Biochemist: The target is a CoA-binding domain protein from Campylobacter: MQNVIDTILKTAKNIAVVGLSPDCAKSSFQVAQFLQNEGFKIYPIYPKENEILGEKVYRNLGEIKDKIDLVLMFRKGEVANELLPLLIEKKIPNFWLQLEIFNDEVKEKCKNLDINFIQNKCIMIEYQNRKNNARA

The starting antibody Fv is: VH: QVQLQESGAGLVKPSETLSLTCGVAGGSVRDGDWSWIRQPPGKGLEWIGEIFLAGRTNYNPSLKSRVTISVDTSKSQFSLKLSSVTAADTAVYYCARILYAFGDSNALAYWGQGTLVTVSS VL: DIQMTQSPSILSASVGDRVTITCRASQSIDDDLAWYQQKPGKAPTLVIYDATDLHSGVPSRFSGTESGTEFTLTISSLQPDDFATYYCQQEYGGTRTFGQGTKLEIK

In silico complex, binder last:
């Protein structure tokens, strides 16, 4: 788990963010903005708006033509079942469900796939912890 | 499951500062977003403010000049300070956790039991 | 500031009744509305989030609707456990505003 998280954070560049709200008061916006400020390229996926955080908004993962390194999800856990086939089709190596979001069915499926699965962790906090430890 | 418990002085004198803490158990205070709500006896609910993972705060505009919310990660607590209190600030004070798990919602699904703070001479 | 106007203030009903509580926002709040239930001496509990979504463990007799700036909470067949005070709450744009509450009383 920890070695996988370290690898994801060091190697991922293009992050598709499922459920990225345009409302700056929402945690999805704040986490995505944090990642953008740290140099990650953000691909917002949301049912409304044309632009979020200065980036084109996509309606679903399948619309994105660029290579995606990580899918970061702020949606209900069952949405992960709907996304997994697209991760497989597009050969996306990393799937991250944010804090308090769980899908144990997809977790078990990912064990038999070449997909790293993280759930119930805040990517911003994991990034900050590793950056702080590296500086100590 | 995260559990929340409010604590602090139940009696505060007018013009002084109301100070409360919320203990966070069953998780880390760094792993969530946190809110304060109050309810005057026999009255409705009023949101006070909230603090997010990055340390940003949003306050009720009607209270903003008097409110400070902060986090102490070493004690696994977050706190409320409300300055220059009057009798109108007498209320039951609740702390609560904001959730991510319900799509794009900031719903308040986990509440503390509440603590009465009385402002009286 | 976003105002939430809740009606009625008091609703008397019998077990088995269908009841509806209405909340109106002073401006568009998208679906950023929650409904809470509160019993005397207890903290509120979440019933509905995102205007229409049932919180985990809430009975299916509860439902929410949204039409423009008007939101409703409906209990299709009232049970003894449902007599409580209900609050709507908007969470749009970094603020939260509660309606004034509806006390649902046994007739």
């Amino acid at each position: 788990m920890q070695n996988v998280i370290d690898t994801i954070l060091k190697t991922a560049k293009n992050i598709a963010v499922v459920g990225l709200s345009p409302d700056c008061a929402k945690s999805s916006f704040q986490v995505a903005q944090f990642l953008q400020n740290e140099g990650f390229k953000i691909y917002p996926i949301y049912p409304k708006e044309n632009e979020i955080l200065g980036e084109k908004v996509y309606r679903n993962l399948g619309e994105i033509k660029d290579k995606i390194d990580l899918v970061l999800m702020f949606r209900k856990g069952e949405v992960a079942n709907e996304l997994l086939p697209l991760l497989i089709e597009k050969k996306i190596p990393n799937f991250w469900l944010q804090l308090e979001i769980f899908n144990d069915e997809v977790k078990e499926k990912c064990k038999n796939l070449d997909i790293n699965f993280i759930q119930n962790k805040c990517i911003m906090i994991e990034y900050q912890n590793r950056k702080n430890n590296a500086r100590a | 499951q995260v559990q929340l418990q409010e604590s602090g002085a139940g009696l505060v004198k007018p013009s002084e500062t109301l100070s409360l803490t919320c203990g966070v158990a069953g998780g880390s205070v760094r792993d969530g977003d946190w809110s304060w709500i109050r309810q005057p006896p026999g009255k409705g609910l009023e949101w006070i403010g909230e603090i997010f993972l990055a340390g940003r705060t949003n306050y009720n505009p009607s209270l903003k000049s008097r409110v400070t919310i902060s986090v102490d990660t070493s004690k696994s607590q977050f706190s409320l300070k409300l300055s220059s209190v009057t009798a109108a600030d007498t209320a039951v004070y609740y702390c609560a956790r904001i959730l991510y798990a319900f799509g794009d919602s900031n719903a308040l699904a986990y509440w503390g039991q509440g603590t009465l703070v009385t402002v009286s001479s | 500031d976003i105002q939430m106007t809740q009606s009625p203030s008091i609703l008397s009903a019998s077990v088995g009744d269908r009841v509806t509580i209405t909340c109106r926002a002073s401006q568009s709040i998208d679906d950023d509305l929650a409904w809470y239930q509160q019993k005397p001496g207890k903290a509120p509990t979440l019933v509905i989030y995102d205007a229409t979504d049932l919180h985990s463990g809430v009975p299916s007799r509860f439902s929410g609707t949204e039409s423009g700036t008007e939101f409703t909470l409906t209990i299709s067949s009232l049970q003894p456990d449902d007599f409580a005070t209900y609050y709507c709450q908007q969470e749009y744009g970094g603020t939260r505003t509660f309606g004034q509450g509806t006390k649902l009383e046994i007739k």

Nothing here has been made or tested; all structures and binding effects are predictions.

With each chain numbered sequentially, the first trial is HC Y100H, in CDR-H3, where the tyrosine rests against target Ser27 and Leu99. What happens?

Structural biologist: Predicted affinity increases, and the edit enters the baseline. The histidine lies against target Glu100 instead. HC Asp104 gains packing with target Lys26 and a hydrogen bond to Ser28, and HC Leu53 reaches target Ile125, while HC Arg30 and Phe52 lose target Asn129 and Gln30, respectively. The smaller ring may let the loop settle more favorably.

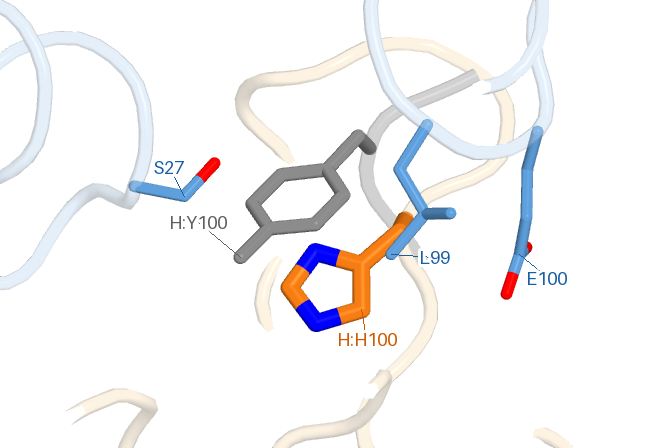
HC Y100H, with the old side chain gray, the new one orange, and target Ser27, Leu99 and Glu100 blue. Dashes in these pictures mark polar contacts in a single prediction; some don't hold up in repeat predictions, and the text doesn't count them.

Biochemist: What about HC H100D, replacing that histidine beside target Glu100?

Structural biologist: That brings a large predicted loss, so histidine stays. The complex cannot be modelled reliably, but repulsion between neighboring carboxylates is a plausible cause.

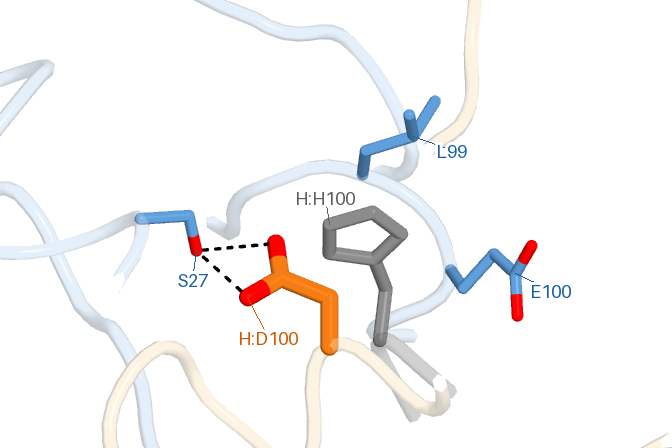
HC H100D with target Ser27, Leu99 and Glu100.

Biochemist: In CDR-H2, HC Phe52 now only grazes target Ala25. How does F52N fare?

Structural biologist: It is predicted to impair binding, and no dependable arrangement emerges. That faint contact doesn't explain the loss; perhaps the aromatic ring supports the loop's shape in a way a small amide cannot.

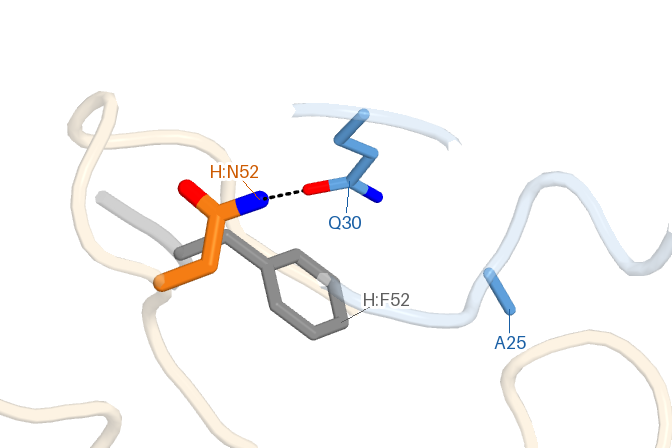
HC F52N with target Ala25 and Gln30.

Biochemist: LC Gly93, in CDR-L3, hydrogen-bonds through its backbone to target Asp23. What does G93N do?

Structural biologist: Predicted affinity is about the same, and the baseline keeps glycine. Asparagine makes the same bond, which needs no particular side chain.

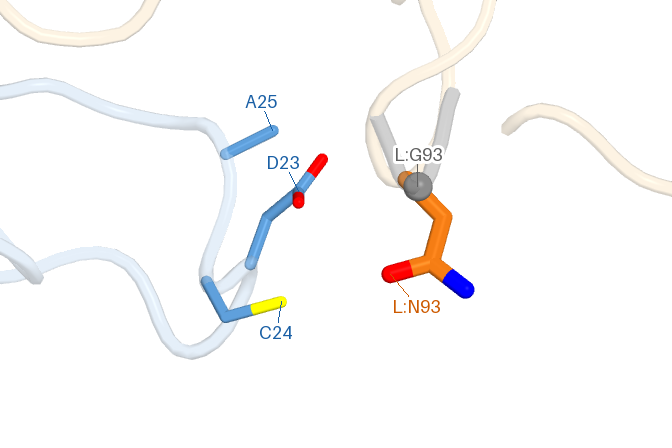
LC G93N with target Asp23, Cys24 and Ala25.

Biochemist: HC Asp104, in CDR-H3, sits against target Lys26 and Ser28 and hydrogen-bonds to the serine. What follows from D104Y?

Structural biologist: Predicted affinity decreases, and the new contacts are too uncertain to describe. Tyrosine removes a negative charge near the lysine and adds considerable bulk, either of which could be responsible.

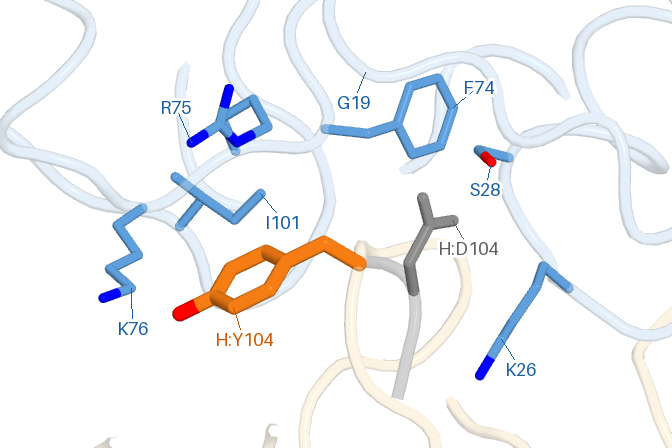
HC D104Y with target residues including Lys26, Ser28 and Phe74.

Biochemist: Next is LC G94I, in CDR-L3, where glycine just brushes target Asp23 and Ala25.

Structural biologist: There is little predicted change, so glycine remains. Isoleucine only skims target Cys24 and Ala25, probably burying little surface. HC Phe52 picks up target Ala25 and Gln30, and HC Asn106 hydrogen-bonds to target Lys26, without evident net benefit.

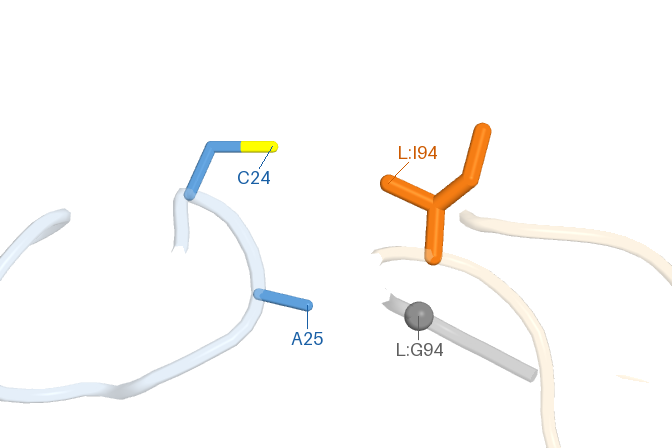
LC G94I with target Cys24 and Ala25.

Biochemist: HC Asp31, in CDR-H1, leans on target Leu99. What is the result of D31Y?

Structural biologist: A predicted loss, with no trustworthy placement of the antibody. An aromatic ring might seem a natural partner for leucine, so the old contact offers no clear explanation.

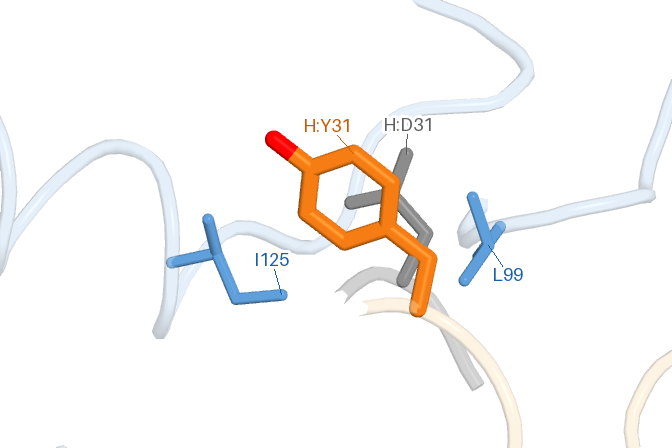
HC D31Y with target Leu99 and Ile125.

Biochemist: And HC R56Y, in CDR-H2, where arginine lies against target Gln30?

Structural biologist: Predicted binding holds roughly level, and arginine is retained. Tyrosine finds no consistent partner, and HC Asp104 loses its packing with target Lys26 and its hydrogen bond to Ser28. The contacts don't explain why this costs so little.

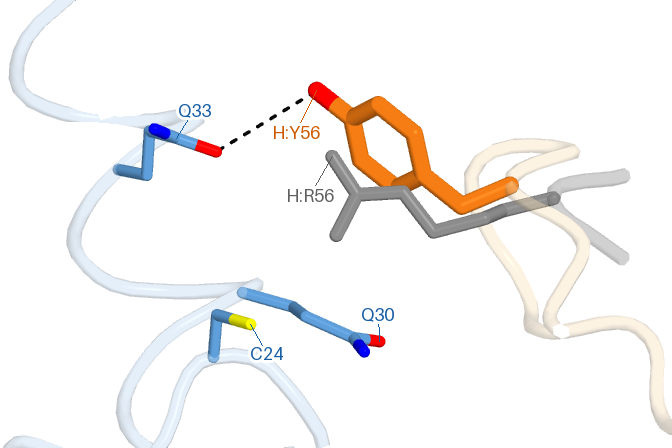
HC R56Y with target Cys24, Gln30 and Gln33.

Biochemist: Back at HC Asp104, beside target Lys26 and Ser28, how does D104T compare with the baseline?

Structural biologist: Predicted affinity decreases, leaving no reliable structure to inspect. Threonine is small and can hydrogen-bond, so bulk alone seems unlikely to explain this position's sensitivity. The carboxylate's charge or geometry may matter.

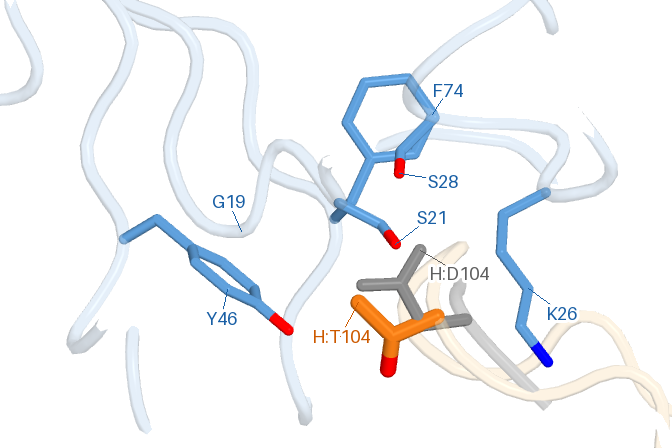
HC D104T with target residues including Ser21, Lys26 and Ser28.

Biochemist: HC Leu53, in CDR-H2, nestles against target Met124 and Ile125, both in a helix. What about L53I?

Structural biologist: It is essentially neutral in the predictions, and leucine stays. Isoleucine touches the same pair, suggesting that this hydrophobic patch accepts either branching pattern.

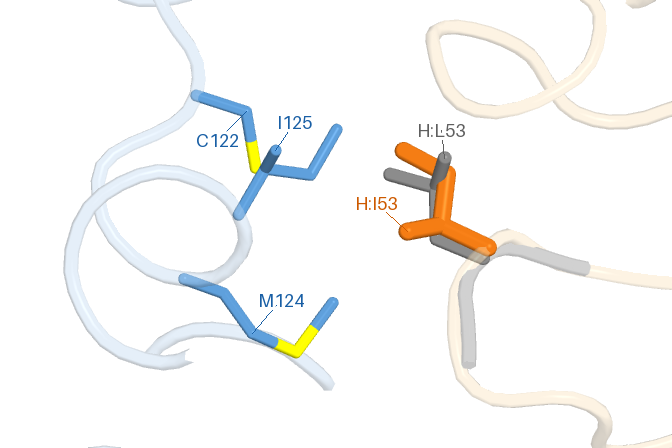
HC L53I with target Cys122, Met124 and Ile125.

Biochemist: HC D104L puts leucine where aspartate meets target Lys26 and Ser28. What is the effect?

Structural biologist: It is predicted to impair binding, and the bound arrangement is unclear. Leucine branches like aspartate but has no charge or side-chain hydrogen bonding. With aromatic, polar and aliphatic replacements all losing, a preference for the carboxylate is the simplest inference.

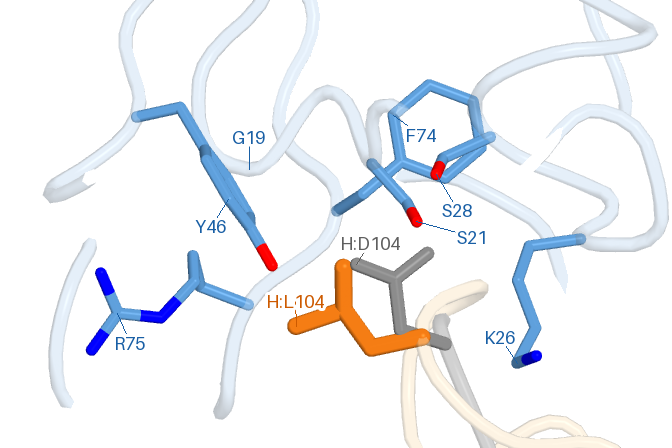
HC D104L with target residues including Lys26, Ser28 and Tyr46.

Biochemist: HC Ala54, in CDR-H2, makes only glancing contact with target Met124 and Gln128. How does A54T fare?

Structural biologist: It gives a predicted gain and joins HC Y100H in the baseline. Threonine hydrogen-bonds to target Gln30 and fits against both Gln30 and Met124; its hydroxyl and methyl probably suit this partly polar, partly hydrophobic surface. HC Arg30 regains its hydrogen bond to target Asn129, HC Phe52 returns to target Gln30, and HC Arg56 bonds to the backbone of target Cys24, although HC Leu53 loses target Ile125.

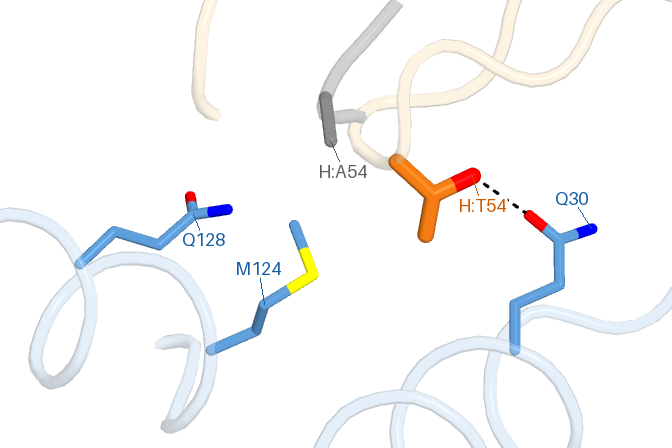
HC A54T with target Gln30, Met124 and Gln128.

Biochemist: LC Glu91, in CDR-L3, forms a salt bridge with target Lys26. What does E91Y do?

Structural biologist: It is predicted to improve binding and is carried forward. Tyrosine only lightly touches target Asp23 and Lys26, so its own contacts don't explain the gain. Removing a negative charge near target Asp23 may help, while LC Asp32 still pairs with the lysine. Elsewhere, HC His100 packs against target Glu100, HC Ala101 trades packing for a backbone hydrogen bond to that glutamate, and HC Leu53 loses contact with target Cys122.

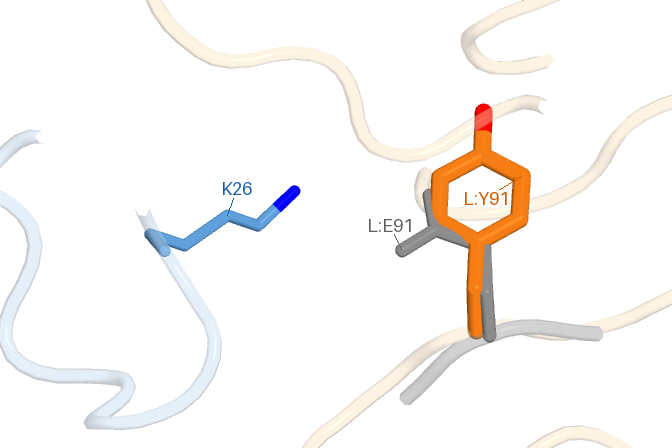
LC E91Y with target Lys26.

Biochemist: LC Asp53, in CDR-L2, has a salt bridge to target Lys76. What happens with D53N?

Structural biologist: Predicted affinity hardly moves, so aspartate remains. Asparagine hydrogen-bonds to the same lysine, suggesting that a neutral polar partner suffices here.

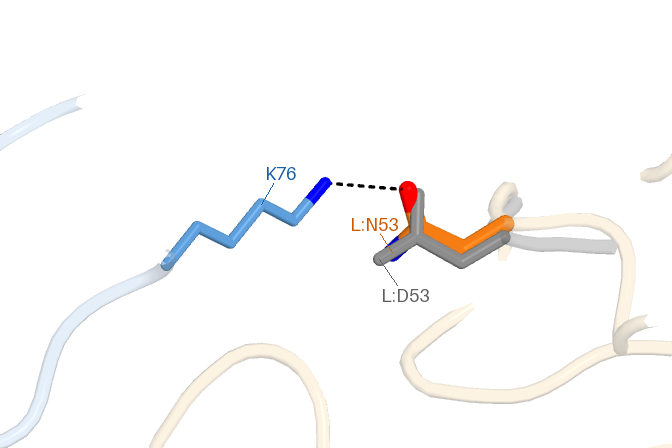
LC D53N with target Lys76.

Biochemist: Which design comes out best overall?

Structural biologist: The one combining HC Y100H/A54T with LC E91Y. It shows a large predicted gain over the start, with moderate confidence in the modelled interface. Its sequence is: VH: QVQLQESGAGLVKPSETLSLTCGVAGGSVRDGDWSWIRQPPGKGLEWIGEIFLTGRTNYNPSLKSRVTISVDTSKSQFSLKLSSVTAADTAVYYCARILHAFGDSNALAYWGQGTLVTVSS VL: DIQMTQSPSILSASVGDRVTITCRASQSIDDDLAWYQQKPGKAPTLVIYDATDLHSGVPSRFSGTESGTEFTLTISSLQPDDFATYYCQQYYGGTRTFGQGTKLEIK

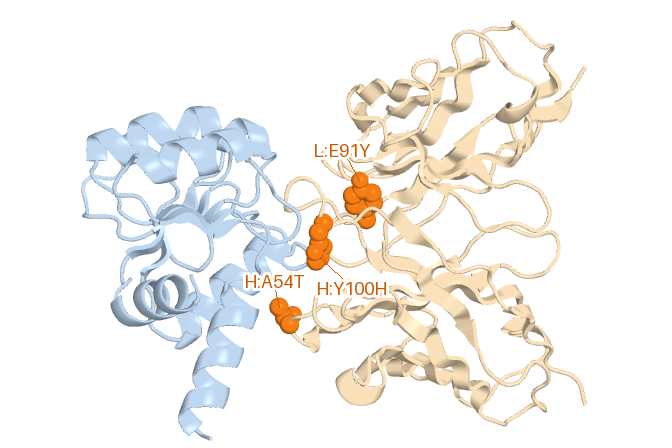
The whole final complex, with the target pale blue, the binder pale orange, and HC Y100H/A54T and LC E91Y as orange spheres.

Biochemist: So what does this target want from a binder?

Structural biologist: In CDR-H3, the predictions favor aspartate at HC 104, facing target Lys26 and Ser28, and histidine at HC 100, beside target Glu100, which also pairs with HC Arg97. In CDR-H2, they favor phenylalanine at HC 52, a branched hydrophobic residue at HC 53 against target Met124, and threonine at HC 54 spanning target Gln30 and Met124.

LC Asp30, Asp32 and Asp53 meet target Lys48, Lys26 and Lys76, respectively. Yet not every salt bridge appears necessary: asparagine serves about as well at LC 53, and tyrosine is preferred to glutamate at LC 91.

The predictions argue most strongly against aspartate at HC 100, and also against replacing HC Asp104, putting asparagine at HC 52 or putting tyrosine at HC 31. The larger side chains tried at LC 93 and 94 are tolerated but bring no expected advantage.